Q: How does a nanobody grip a site that mixes charged side chains, exposed backbone and aromatic rings? The target is a ClpX-type ZB domain-containing protein from a Candidatus Rokubacteria bacterium.

Target: MIAKERVAAFLATQRPRSFCDECLARALGIDPSTAYRAAVKTGRAGSSVREYGVCSDCGESRLITRAAH

Starting nanobody: EVQLVESGGGVVQPGRSLRLSCAASGFTISDYKMHWVRQAPGKGLEWIGNIYVLGSTDYNPSLKSLVTISRDDSTNTLYLQMNSLRAEDTAIYYCARGRRGVLDGYGVEGLDSWGKGTLVTVSS

Structure prediction before any mutation:
């Protein structure tokens, strides 16, 4: 399964939680740059929203990604 | 009301293991990053580690081989497993809840609720 699909599937299971790229990377066992690119792709595809907010995992204010619905 | 209550401290011999518990009430423990911190006599606070909401953990590099943090969501309880205890591990051990929206690294910054602590004494 490619990284974009893994990110989208993970976010769908975590509604309404949102995650920074570092915490996505850790949760999925992929490096941070791969997580960043994959998260951007889910946003471009319309399955996620990327916005500034509080990460549900680490609690820090970051650029986060969450499932769109 | 948010409360954190540590237990399981006491006197133990060097080389032994000990598991500390932290019972949480007033909030769901799996919704917050949770921490263990200790303070040895006459010393400052030392961060031990944390467990993230998703269950992964990070540890103080100097303690990483000796400690394990876990969480039981069904009992709303945080645990600290300590192995191969040494006299230098004598301290008051605290659990604490992570504050949301604060940028920080590893350490005691960004902790908004603390337990009263449980004393661990390692002596022959």
């Amino acid at each position: 399964m490619i990284a974009k699909e893994r990110v989208a599937a993970f976010l769908a299971t975590q509604r309404p939680r949102s995650f920074c790229d570092e915490c996505l990377a850790r949760a999925l066992g992929i490096d941070p740059s791969t997580a960043y690119r994959a998260a951007v792709k889910t946003g471009r595809a319309g399955s996620s929203v990327r916005e500034y907010g509080v990460c549900s995992d680490c609690g820090e204010s970051r650029l986060i990604t969450r499932a769109a619905h | 009301e948010v409360q954190l209550v540590e237990s399981g401290g006491g006197v133990v011999q060097p080389g032994r293991s000990l598991r500390l518990s932290c019972a949480a009430s007033g909030f769901t423990i799996s919704d917050y990053k949770m921490h263990w911190v200790r303070q040895a006599p006459g010393k400052g606070l030392e961060w031990i580690g944390n467990i993230y909401v998703l269950g992964s953990t990070d540890y103080n590099p100097s303690l990483k081989s000796l400690v394990t943090i876990s969480r039981d969501d069904s009992t709303n309880t945080l645990y600290l497993q300590m192995n191969s205890l040494r006299a230098e591990d004598t301290a008051i051990y605290y659990c604490a809840r992570g504050r949301r929206g604060v940028l920080d690294g590893y350490g005691v910054e960004g902790l908004d609720s603390w337990g009263k602590g449980t004393l661990v004494t390692v002596s022959s």

A: At the start, CDR2 lies against the target loop around D57, while CDR3 hydrogen-bonds to target G59 and S61. Numbering is sequential along each chain, not by an antibody scheme. All structures and binding outcomes here are predictions, with no affinity measurements behind them.

Q: Binder Y52 rests against target R26, D57 and C58, and binder L54 against target F10, F19 and D57. What do Y52F and L54Y do together?

A: The mutant is far inferior to the start by the score, and has no reliable pose. Either the lost hydroxyl or the added bulk could be responsible.

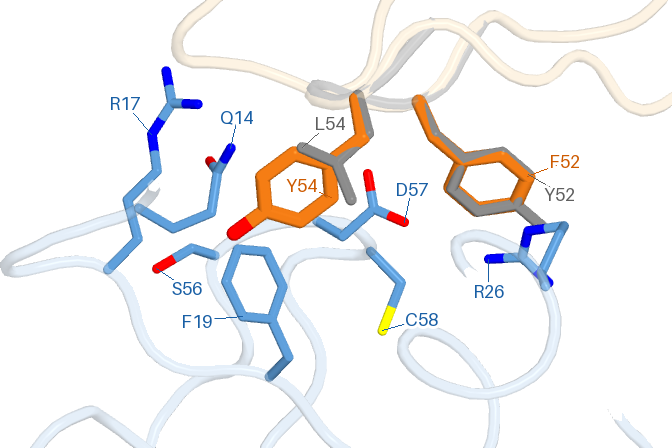
Y52F and L54Y overlaid on the earlier pose near target F19, R26 and D57, with old side chains gray, new ones orange and target residues blue. The close-ups each come from a single predicted structure, whose polar contacts are dashed; a bond that most other predictions lack is treated as absent in the text.

Q: Binder V53 touches target S56 and hydrogen-bonds through its backbone to target D57. How about V53S?

A: Binding is far less likely, by the model, and the placement is uncertain. Serine keeps the same backbone, so valine's nonpolar packing probably matters.

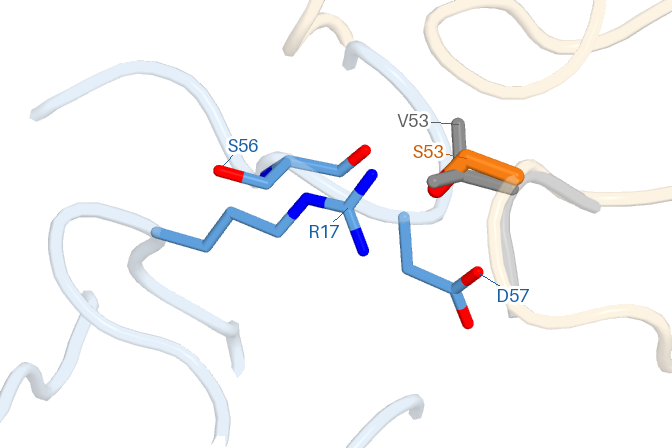
V53S overlaid on the earlier pose, near target S56 and D57.

Q: Binder R99 grazes target G59, while binder G101 hydrogen-bonds to target G59 and S61. What of R99Q with G101S?

A: It is inferior by the score, with no dependable pose. A side chain at 101 may disturb the backbone pairing, but neither substitution is isolated.

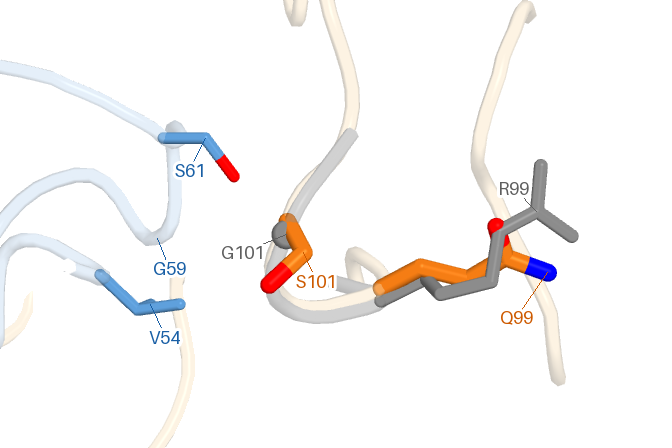
R99Q and G101S, with target V54, G59 and S61.

Q: Does V53Y suit the valine's place against target S56 and D57?

A: By the model, it is less likely to bind. No clear pose emerges, though the setback is smaller than with serine. Perhaps the ring offers some packing but fits less neatly than valine.

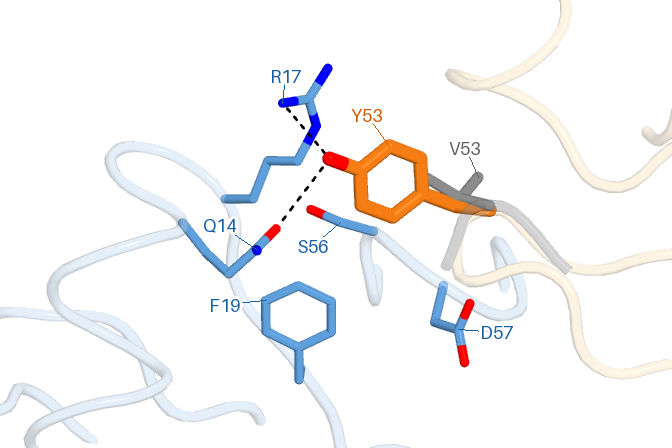
V53Y, with target F19, S56 and D57.

Q: Binder K33, in CDR1, leans on target C58. What happens with K33G?

A: The score marks it as far inferior. Its contacts cannot be assigned, but removing the side chain plausibly costs packing and loosens the binder's backbone.

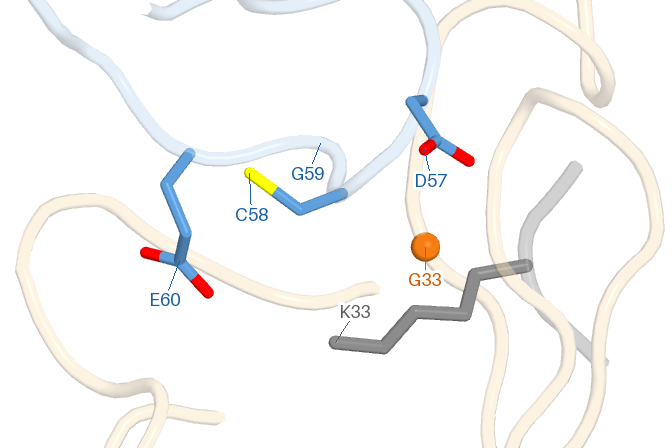
K33G, with target D57, C58 and E60.

Q: And G101L with L103V? The glycine pairs with target G59's backbone, and the leucine brushes target E60 and R62.

A: This mutant is far less likely to bind, by the model, and lacks a settled pose. Leucine at 101 may crowd the backbone pairing, though L103V could contribute.

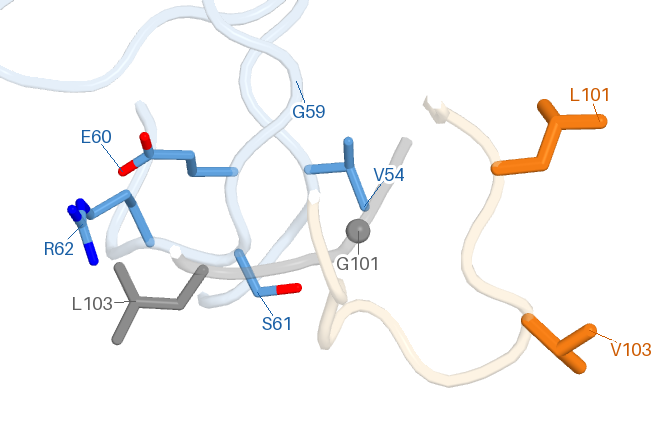
G101L and L103V overlaid on the earlier pose, near target G59, E60, S61 and R62.

Q: What if L54W replaces the leucine beside target F10, F19 and D57?

A: The result is far inferior by the score. The binder cannot be placed reliably; tryptophan may be too large, despite the aromatic neighbours.

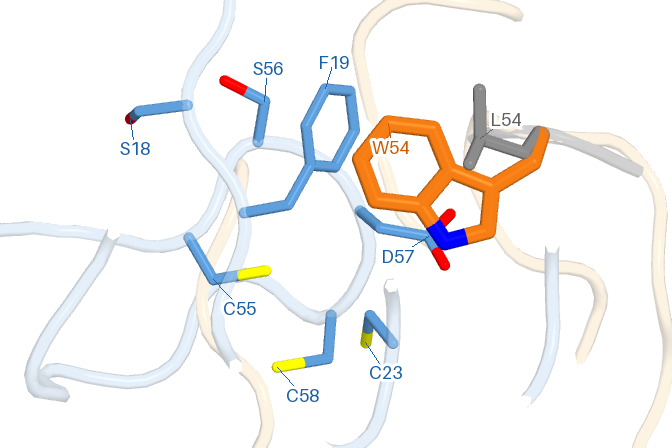
L54W overlaid on the earlier pose, near target F19 and D57.

Q: How does L103I fare, given the leucine's light contact with target E60 and R62?

A: It is superior by the score and becomes the best design so far. Binder I103 skims target Y52 and S61, while binder D31 loses its salt bridge to target R17. These contacts do not explain the gain.

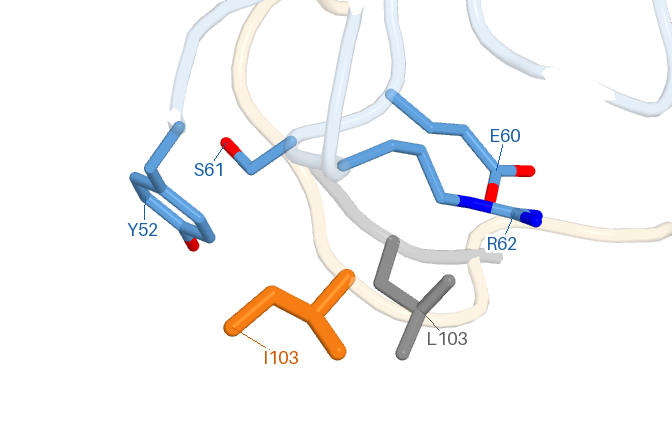
L103I, with target Y52, E60, S61 and R62.

Q: With L103I kept, binder L54 touches target F19 and D57, and binder G101 still bonds to target G59 and S61. What about L54H plus G101T?

A: The model makes binding far less likely and gives no trustworthy pose. Polarity at 54, crowding at 101, or both might be the cause.

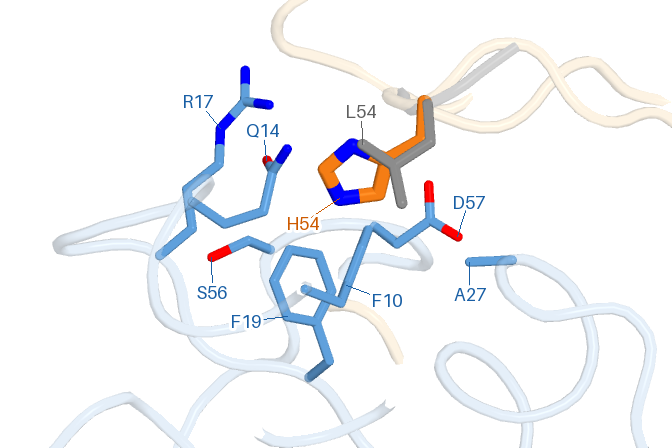
L54H overlaid on the earlier pose, near target F10, F19 and D57.

Q: And L54K alone, at that same contact with target F19 and D57?

A: It is far inferior by the score, with its position unresolved. A charged tip probably suits the phenylalanine surface poorly, even with an aspartate nearby.

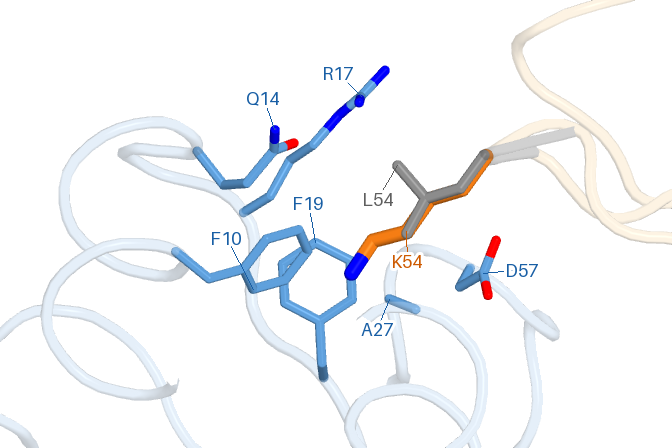
L54K overlaid on the earlier pose, near target F19 and D57.

Q: Binder V53 sits on target S56 and D57, and binder D104 lies near the like-charged target E60. What follows from V53E with D104K?

A: The pair is far less likely to bind, by the model, and no firm pose results. Glutamate may repel target D57, masking any benefit from lysine near target E60.

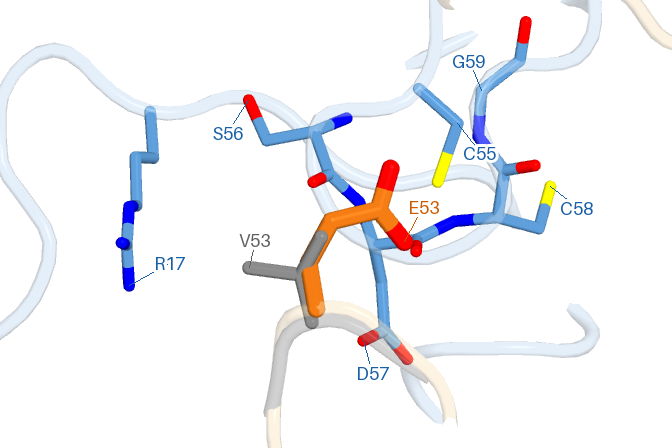
V53E overlaid on the earlier pose, near target S56 and D57.

Q: Binder Y106, in CDR3, has no consistent target contact. Does Y106R matter?

A: It is far superior by the score and is carried forward with L103I. The arginine has no steady partner either, but binder I103 gains a backbone hydrogen bond to target R62. The effect may be indirect, through the shape of CDR3.

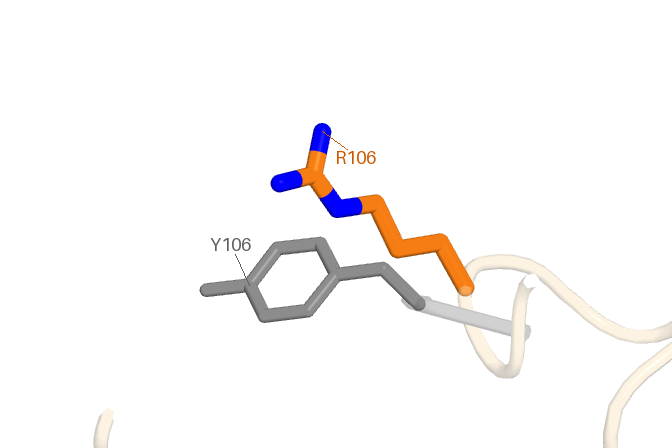
Y106R, with no target residue close enough to draw.

Q: Binder S56 touches target R26, while binder L111 makes no lasting contact. What about S56F with L111I?

A: Binding is more likely, by the model, so both join the best design so far. Binder F56 covers target R26 and A27 on a helix, and binder K33 gains a hydrogen bond to target C58's backbone. Binder I111 still has no steady contact. The broader packing may help, but the credit cannot be divided.

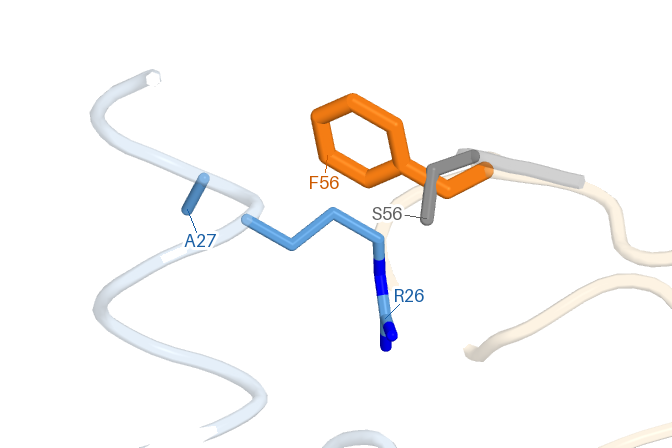
S56F, with target R26 and A27.

Q: On that background, what does L54R do where leucine meets target F19 and D57?

A: By the score, the mutant is far inferior. It has no convincing pose; as with lysine, length and charge probably fit badly.

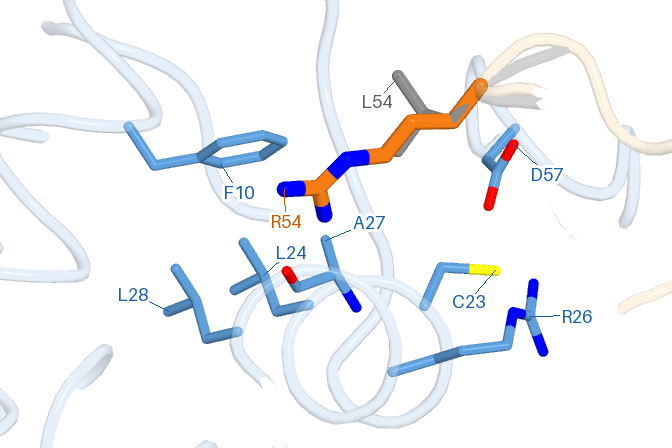
L54R overlaid on the earlier pose, near target F10, R26, A27 and D57.

Q: Binder G105 hydrogen-bonds through its backbone to target E60. What about G105E?

A: It is far less likely to bind, by the model. The glutamate holds no steady contact, and binder I103 loses its bond to target R62. Repulsion from target E60 or lost glycine flexibility may shift the loop.

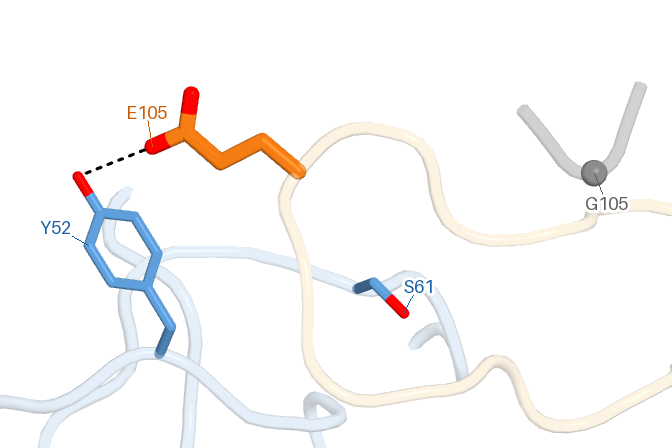
G105E near target Y52 and S61, with the old binder overlaid on the new pose.

Q: Binder F56 lies across target R26 and A27. How does F56I compare?

A: It is inferior by the score. Isoleucine reaches only target R26, and binder K33 loses its hydrogen bond to target C58. Since binder I111 is unchanged, the ring itself seems useful.

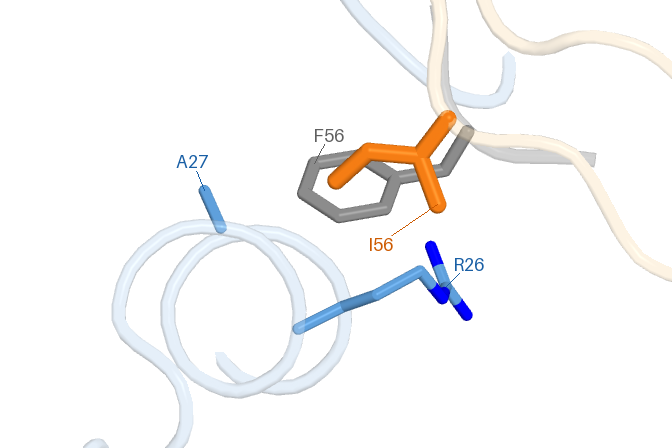
F56I, with target R26 and A27.

Q: Which design is best overall?

A: The one carrying S56F, L103I, Y106R and L111I. It is far superior to the start by the score, with a confidently predicted interface.

Its sequence: EVQLVESGGGVVQPGRSLRLSCAASGFTISDYKMHWVRQAPGKGLEWIGNIYVLGFTDYNPSLKSLVTISRDDSTNTLYLQMNSLRAEDTAIYYCARGRRGVIDGRGVEGIDSWGKGTLVTVSS

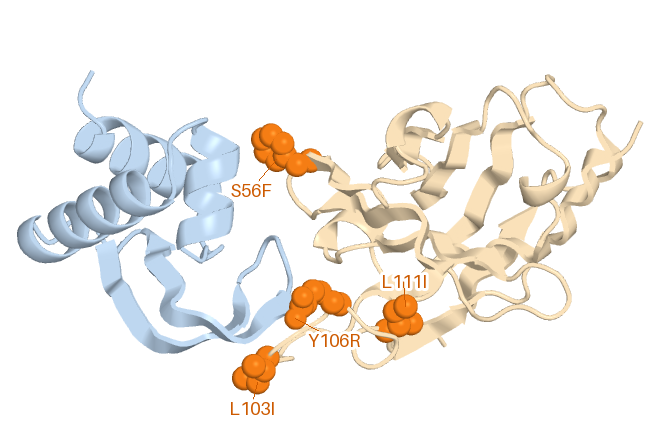
The whole final complex, target pale blue and binder pale orange, with side chains that differ from the start as orange spheres.

Q: What does this target want from a binder?

A: The predictions favor close packing from CDR2: compact, nonpolar V53 and L54 around target D57, with the leucine reaching target F19, and aromatic Y52 and F56 against target R26. They also favor keeping binder K33, which bonds to target C58 and forms a salt bridge with target E60.

In CDR3, binder G101, V102, I103 and G105 make backbone hydrogen bonds along the target strand from G59 to R62. The model prefers glycine at 105, isoleucine at 103 and arginine at 106. Glycine also looks preferable at 101, although that evidence comes only from paired substitutions.

The changes to avoid, by these predictions, are rings or positive charges at binder position 54, serine or tyrosine at 53, glycine at 33 and glutamate at 105.